# Fitting an antibody to a positively charged helical face

The target is a DUF1318 domain-containing protein from Gammaproteobacteria, and the binder is an antibody Fv, a heavy and a light variable domain. Residues are numbered sequentially along each chain.

Target sequence: MSTRSLGFALLFGLLALMGGRETLAADLSLSSAKTQGLVGEQYDGYLGRVAGGADVQRLIANVNAKRRAQYQRIAQANNISLAAVEARAGQKTIEKTAPGHLIKLQGQGWRKK

Starting antibody: VH: QVQLVQSGGGVVQPRRSLRLSCAASGFTFSNYQMHWVRQAPGKGLEWVAVIMRTGRFPYYADSVKGRFTVSRDNSKNTLYLQMNSLRAEDTSVYYCARNKFDPLPLFWEWFQLETWGQGTLVTVSS VL: QPVLTQPPSASGSPGQRVTISCSGSSSNDEPDDVNWYQQLPGTAPKLLIYSDDKRPSGVPDRFSGSKSGTSASLAISGLQSEDEAVYYCAANQDIAEVTLVFGGGTKLTVL

Backbone model:
């Protein structure tokens, strides 16, 4: 992990030490988070956290809030329960999960697809 | 026999309005999501709007948002597109289309446009 | 705006197999289904493939779809002269803001 010991003079134009790594990284994408094994798709239609800290939790909260809003609109616009939409969405997102990415079936821990 | 029969097209001046209709028969109209798709002369397909089976929460392409309104009257088996503030770039053949049936339609399944109307030409010219 | 990229043209001889690619840079937070449409000259489009690889009733099995990551492909085996058409891929590029996008279309010529 060491600083990229590449000299602090080089690094100060590039990174602040520990905080700089966070400020230099692009926002964590869902695709990247799935590839890194940090998040996975759950049976209930929402992302779950497998690993990682505050940046992963923010990604999940943001995606899940958008998903919930859409699931609510679908439920209302089709006169079906939110729970039915969520369950169907979970089936779909797990189905569409790439091999090697993580999924969580009901009543189970995380496993690779 | 499943049919979508379109009407309401024509030549119209810029900044004017036009209402397209799409009459459905041969299926239970109120069970299906409906779409509008357009194609400018010599160009590709452009999605315009979708409306869910109750008529609530329609979605629009950015190019028409605020100017076009999709609606449906399930008692008349008819889909509508109200086009306001028309521009030359709205000149297209407009298609209505029926989504493939799904009892729990999610957005992954929304754009499986199984049945199409014959198309209606709208020409916006000065 | 999200974009689905197709080659503008493709060609093959009768009996051959051709493939048409569809690739997109995705900005959505979720995986998509890709659908394919055939448009014969002077006609409305026809749904050819839905949900990446499924055929509606009446579509011959020589049409097949596949998808890997953000790249999808339509394959036509046993090419026939009546397959000469424009082929469009389509997907929802942003589930949060619901945007159906068609590719630019691939004009298939049967030589």
């Amino acid at each position: 992990m060491s600083t990229r010991s590449l000299g602090f003079a080089l690094l100060f134009g590039l990174l602040a030490l520990m905080g700089g790594r966070e400020t230099l990284a692009a926002d964590l994408s869902l695709s990247s988070a799935k590839t890194q094994g940090l998040v996975g798709e759950q049976y209930d239609g929402y992302l779950g956290r497998v690993a990682g800290g505050a940046d992963v939790q923010r990604l999940i909260a943001n995606v899940n809030a958008k998903r919930r809003a859409q699931y609510q609109r679908i439920a209302q616009a089709n006169n079906i329960s939110l729970a039915a939409v969520e369950a169907r969405a979970g089936q779909k997102t797990i189905e569409k999960t790439a091999p090697g990415h993580l999924i969580k079936l009901q009543g189970q821990g995380w496993r690779k697809k | 026999q499943v049919q979508l029969v379109q009407s309401g097209g024509g030549v119209v001046q810029p900044r004017r309005s036009l209402r397209l209709s799409c009459a459905a028969s041969g299926f239970t109209f109120s069970n299906y999501q409906m779409h509008w798709v357009r194609q400018a002369p010599g160009k590709g397909l452009e999605w315009v709007a979708v409306i869910m089976r109750t008529g609530r929460f329609p979605y629009y392409a950015d190019s028409v948002k605020g100017r076009f309104t999709v609606s449906r009257d399930n008692s008349k088996n008819t889909l509508y597109l109200q086009m306001n503030s028309l521009r030359a770039e709205d000149t297209s053949v407009y298609y209505c289309a029926r989504n493939k049936f799904d009892p729990l339609p999610l957005f992954w399944e929304w754009f499986q446009l199984e049945t199409w109307g014959q198309g209606t030409l709208v020409t916006v010219s000065s | 705006q999200p974009v689905l990229t197709q080659p503008p043209s493709a060609s093959g001889s009768p009996g051959q197999r051709v493939t048409i690619s569809c690739s997109g840079s995705s900005s959505n937070d979720e995986p998509d289904d890709v659908n394919w449409y055939q448009q014969l000259p002077g006609t409305a489009p026809k749904l050819l493939i839905y949900s990446d690889d499924k055929r509606p009733s009446g579509v011959p099995d020589r049409f097949s779809g596949s998808k890997s990551g953000t790249s999808a492909s339509l394959a036509i085996s046993g090419l026939q002269s009546e397959d000469e058409a424009v082929y469009y891929c389509a997907a929802n590029q942003d589930i949060a803001e619901v945007t159906l996008v068609f590719g630019g279309g691939t004009k298939l010529t049967v030589l």

Every structure and every verdict on binding below was calculated, not measured in a laboratory.

The modelled site lies mostly on target helices. Small and greasy residues (I74, A77, I80, A84, A89) sit among positive ones (K66, R67, R73, R88, K92, K96). In the starting model, heavy CDR-H2 lay along R73 to N78, and heavy CDR-H3 crossed from Y71 and I74 to R88 and K92. The light chain covered L30, K66, R67 and K96, with several acidic residues in CDR-L1.

## Step 1: heavy W110F and light D32Y

The first step changed W110 in heavy CDR-H3 to phenylalanine and D32 in light CDR-L1 to tyrosine. The pair was predicted to be advantageous, so both mutations entered the parent sequence. W110 had packed on the target's I74, and F110 did the same with a smaller aromatic ring. Position 32 bonded to K96 through its backbone before and after, so that contact did not depend on the side chain. The contacts don't show which mutation helped.

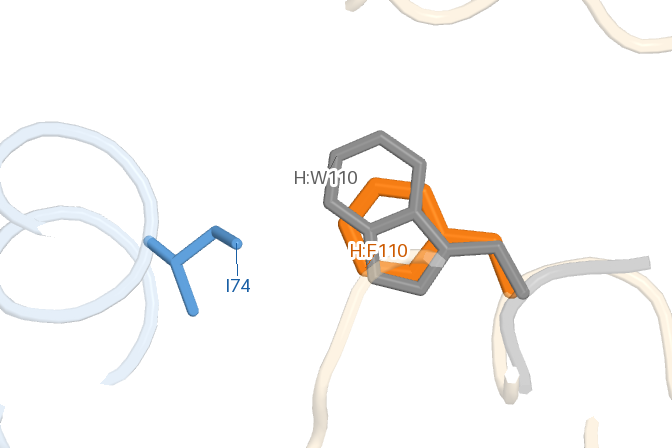
Heavy W110F beside the target's I74, with the old side chain in gray, the new one in orange and the target in blue. The close-ups each come from a single predicted structure, whose polar contacts are dashed; the text counts only contacts that most of the models share.

## Step 2: heavy T54S and light S51D

Next came T54S in heavy CDR-H2 and S51D in light CDR-L2. Together they were predicted to bind more weakly, and the parent sequence stayed as it was. T54 had hydrogen-bonded to A77 and packed on A77 and N78; S54 only grazed A77. D51 gained salt bridges with K92 and K96, but also sat near the target's acidic E95. One likely factor is that serine lacks threonine's methyl group, leaving less to pack. The new salt bridges did not rescue the pair.

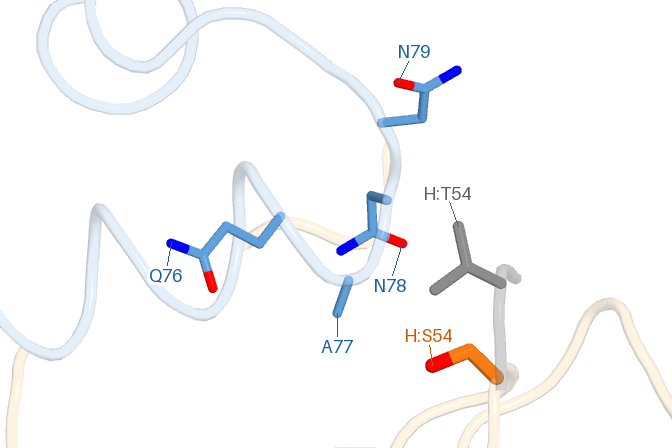
Heavy T54S, with the target's Q76, A77, N78 and N79.

## Step 3: heavy P58G and heavy P105Y

This step replaced two heavy-chain prolines, P58 in CDR-H2 with glycine and P105 in CDR-H3 with tyrosine. The combination was predicted to be severely damaging and was dropped. P58 had bonded to R73 through its backbone, while G58 made no lasting contact. P105 had packed on N78, but Y105 merely brushed I74. Contacts from T54 to A77 vanished as well. Tyrosine's bulk may have crowded a spot that suited compact proline, though glycine's flexibility could have contributed equally.

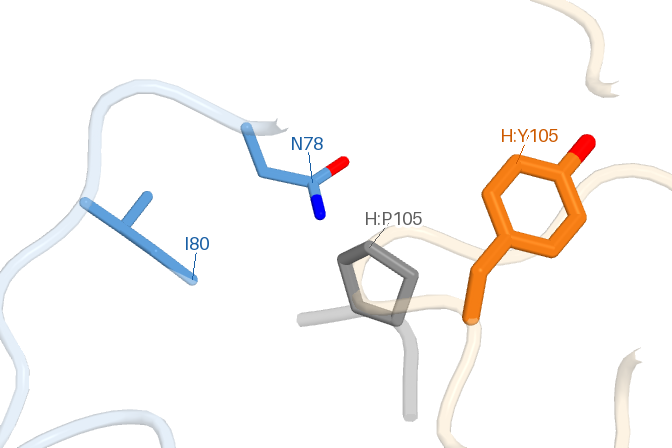
Heavy P105Y, with the target's N78 and I80.

## Step 4: heavy R56H and light D29K

R56 in heavy CDR-H2 became histidine, and D29 in light CDR-L1 became lysine. The modelled interface deteriorated, so the parent sequence was kept. R56 had only skimmed Q76 and A77, and H56 did little more than touch A77. D29 had packed on the target's L30; K29 held no stable contact. A plausible reason is charge: lysine swaps a negative side chain for a positive one facing a target surface already rich in lysine and arginine.

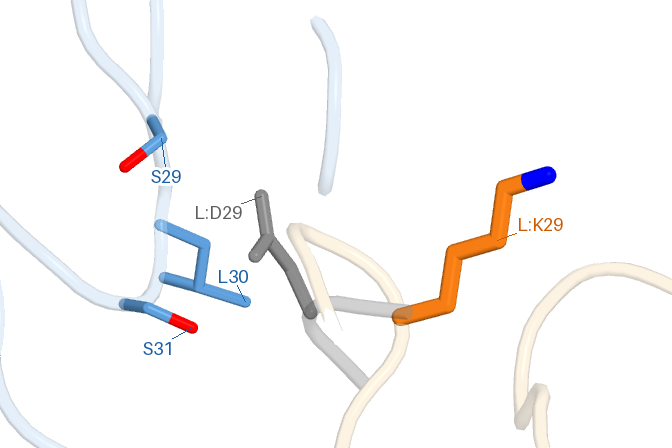
Light D29K, with the target's S29, L30 and S31.

## Step 5: heavy L106V and light S51K

Here L106 in heavy CDR-H3 was shortened to valine, and light S51 was changed again, this time to lysine. The pair was predicted to bind more weakly than the parent sequence, which remained in place. L106 had packed on R88 and A89, whereas V106 reached only R88. K51 came close to R88 and K92, where like charges should repel. Some new hydrogen bonds formed, including one from heavy Q33 to N78, but they did not offset the losses.

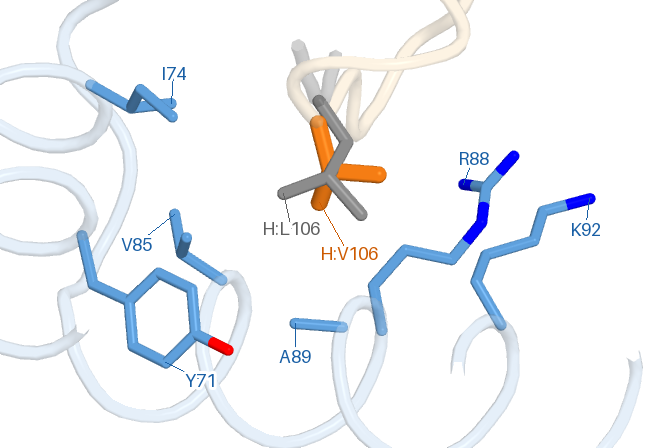
Heavy L106V, with the target's Y71, I74, V85, R88, A89 and K92.

## Step 6: heavy R53K and heavy L104F

R53 in heavy CDR-H2 became lysine, and L104 in heavy CDR-H3 became phenylalanine. This, too, was predicted to be damaging, and neither mutation was kept. The side chain of R53 had bonded to the backbone of N78 and packed on that residue; K53 hardly met it. L104 had packed on A84 and R88, while F104 packed on I80 and R88. Lysine offers fewer hydrogen-bonding groups than arginine, which may explain part of the drop. The share due to F104 is unclear.

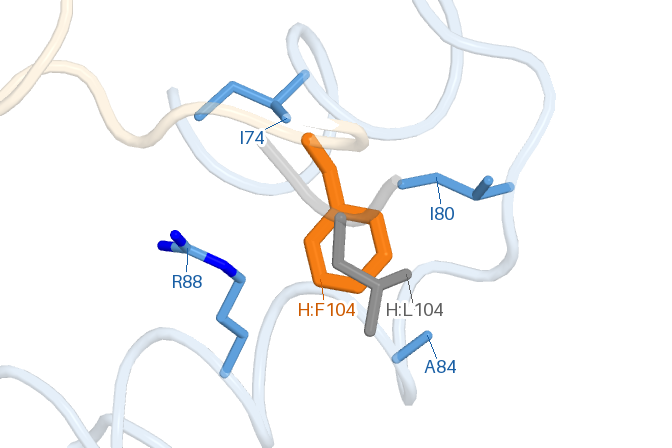
Heavy L104F, with the target's I74, I80, A84 and R88.

## Step 7: heavy Y59W and light D52G

Tyrosine Y59 in heavy CDR-H2 was replaced by tryptophan, and D52 in light CDR-L2 by glycine. The pair was predicted to bind more weakly, leaving the parent sequence unchanged. W59 kept a hydrogen bond to Q70 and packed on R73 and I74, but lost the bond to R73. G52 gave up a salt bridge with K96, and light D33 lost its salt bridge with K92. The missing negative charge beside these lysines is a reasonable suspect, though W59 is not cleared.

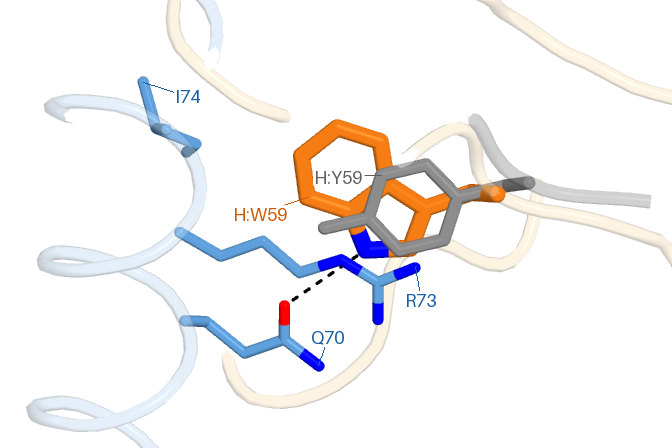
Heavy Y59W, with the target's Q70, R73 and I74.

## Step 8: heavy R56S and light V98P

Heavy R56 was tested again, now as serine, together with V98P in light CDR-L3. The result was predicted to be far worse than the parent sequence, and both mutations were discarded. S56 touched A77 only lightly, and position 98 had just a marginal contact with Q70 before and after. Nearby, T54 lost packing and a backbone bond to A77. Such small changes at the mutated positions don't explain so large a fall; proline's rigidity may have disturbed the light-chain loop.

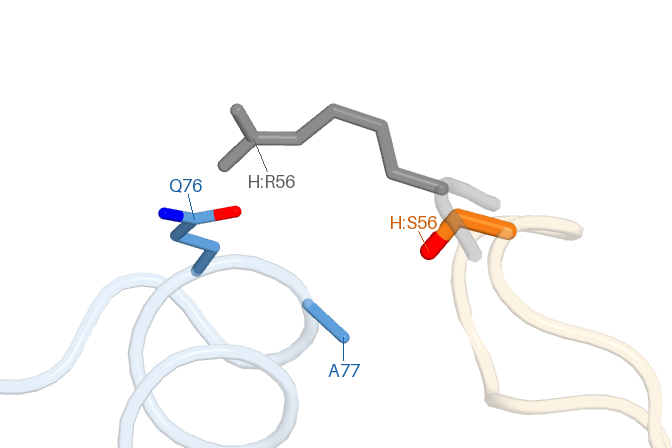
Heavy R56S, with the target's Q76 and A77.

## Step 9: heavy T54N and light I95S

Heavy T54 returned as asparagine, alongside I95S in light CDR-L3. The two were predicted to be tolerated, with no clear change, so the parent sequence stood. N54 still packed on A77 but lost threonine's hydrogen bonds there. I95 had made slight contacts with R67, Q70 and Y71; S95 made equally slight ones with K66 and Q70. New packing by M52, P105 and L106 of the heavy chain may have balanced the losses.

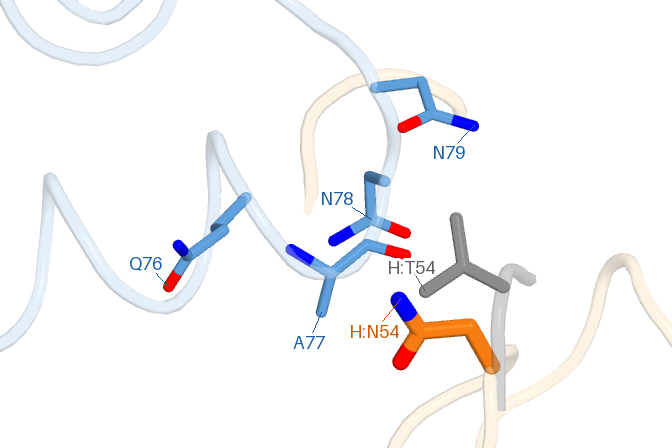
Heavy T54N, with the target's Q76, A77, N78 and N79.

## Step 10: heavy F57T and heavy P105H

F57 in heavy CDR-H2 became threonine, and heavy P105 was changed to histidine. The modelled interface deteriorated sharply, and the parent sequence was retained. F57 had spread over R73, Q76 and A77 and bonded to R73 through its backbone; T57 packed on A77 alone. H105 made only glancing contact with I74 and N78, where P105 had packed on N78. Losing the broad aromatic ring probably cost packing, but the two mutations can't be separated.

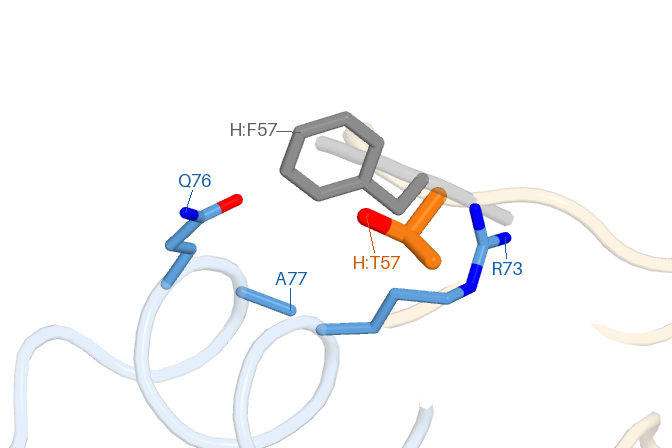
Heavy F57T, with the target's R73, Q76 and A77.

## Step 11: heavy L104I and light P31D

Heavy L104 became isoleucine, and P31 in light CDR-L1 became aspartate. Together they were predicted to bind more tightly, and both joined the parent sequence. L104 had packed on A84 and R88; I104 packed on those plus I80 and V85. P31 had packed on K96, and D31 added a backbone hydrogen bond to it. Greasy packing in one place and a negative charge beside a lysine in the other both make chemical sense, but their shares are unknown.

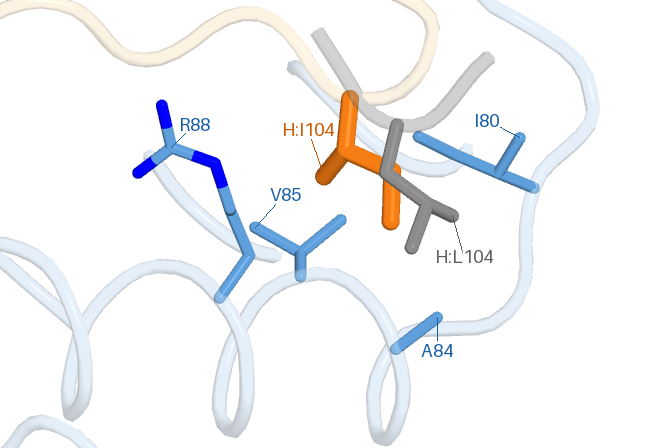
Heavy L104I, with the target's I80, A84, V85 and R88.

## Step 12: light E30D

This single mutation shortened E30 in light CDR-L1 to aspartate. It was predicted to be damaging, so E30 stayed. D30 kept the salt bridge with R67 but sat near the target's acidic E41, and neighbouring N28 lost a backbone bond to L30. Aspartate is one carbon shorter, so holding R67 may have drawn the loop into a poorer position.

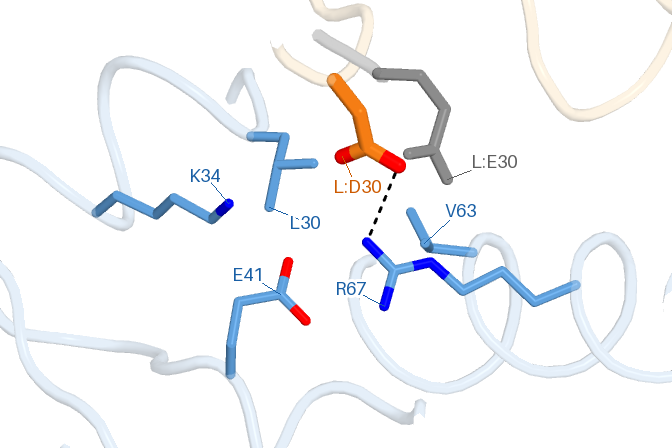
Light E30D, with the target's L30, K34, E41, V63 and R67.

## Step 13: light D31G

The recently introduced D31 was changed to glycine, on its own. The mutation was predicted to bind more weakly, and D31 was kept. D31 had bonded to K96 through its backbone and packed on it; G31 scarcely met it. With no side chain, glycine offers neither packing nor a negative charge, which probably matters beside a lysine.

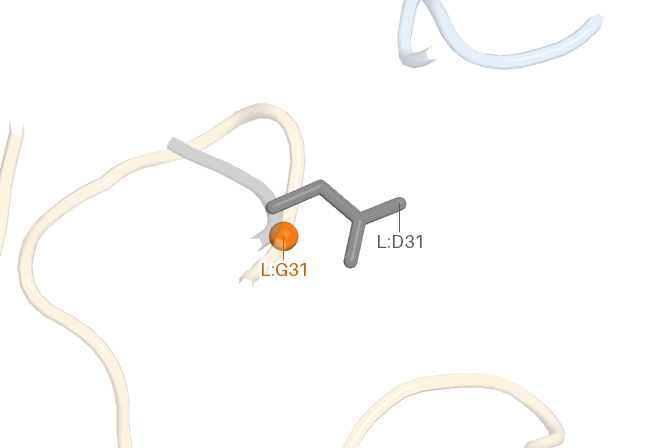
Light D31G, with the old binder laid onto the new pose; no target residue is close enough to be drawn.

## Step 14: heavy F107P

F107 in heavy CDR-H3 became proline, again alone. The mutation was predicted to be advantageous and was carried forward. F107 had packed on R67, Q70 and Y71; P107 packed on Q70, Y71 and I74. Heavy R53 gained a hydrogen bond to N78, while F57 and P58 lost their backbone bonds to R73. Compact proline may simply fit this stretch better than a bulky ring.

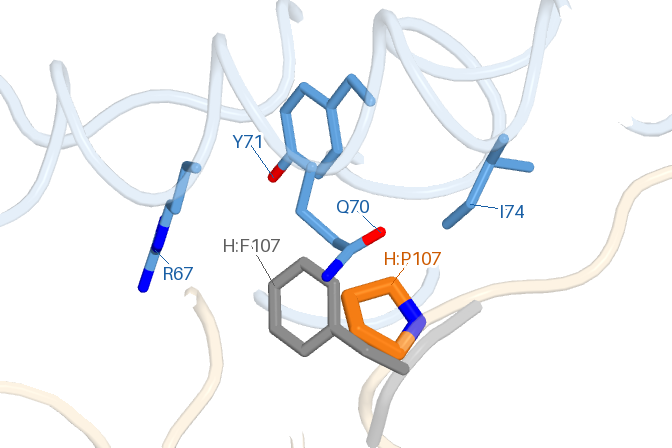
Heavy F107P, with the target's R67, Q70, Y71 and I74.

## The final design

The best design was the one from the last step, with heavy L104I, F107P and W110F and light P31D and D32Y. It was predicted to bind far more tightly than the starting antibody, with a confident modelled interface.

Final antibody: VH: QVQLVQSGGGVVQPRRSLRLSCAASGFTFSNYQMHWVRQAPGKGLEWVAVIMRTGRFPYYADSVKGRFTVSRDNSKNTLYLQMNSLRAEDTSVYYCARNKFDPIPLPWEFFQLETWGQGTLVTVSS VL: QPVLTQPPSASGSPGQRVTISCSGSSSNDEDYDVNWYQQLPGTAPKLLIYSDDKRPSGVPDRFSGSKSGTSASLAISGLQSEDEAVYYCAANQDIAEVTLVFGGGTKLTVL

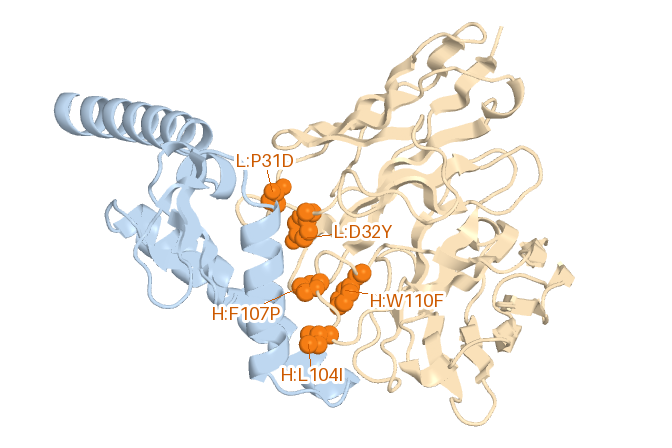
The whole final complex, with the target in pale blue, the binder in pale orange, and the side chains that differ from the start as orange spheres.

## What this target wants from a binder

The predictions favor a heavy chain that packs closely and a light chain that brings negative charge.

In CDR-H3, position 104 favors a branched aliphatic side chain against I80, A84, V85 and R88: isoleucine came in with a gain, phenylalanine with a loss. Position 107 favors proline over phenylalanine, the clearest heavy-chain lesson because it was tested alone. Proline also looks best at 105, where tyrosine and histidine each appeared in a sharply worse pair, and leucine looks safer than valine at 106. Phenylalanine at 110 suits I74.

In CDR-H2, the safer choices are arginine at 53 near N78, the aromatic F57 over R73 and Q76, and Y59 beside Q70 and R73. Each rests on a paired test. T54 is less strict, since asparagine was tolerated in its pair while serine was not.

In the light chain, E30 facing R67 and D31 facing K96 have the firmest support, from single mutations. D52 probably helps near K96, and lysine at 29 or 51 looks risky against so many positive residues. Yet more acid is not automatically better: aspartate at 51 came with a loss, and its neighbour E95 is a reminder that this surface is not uniformly positive.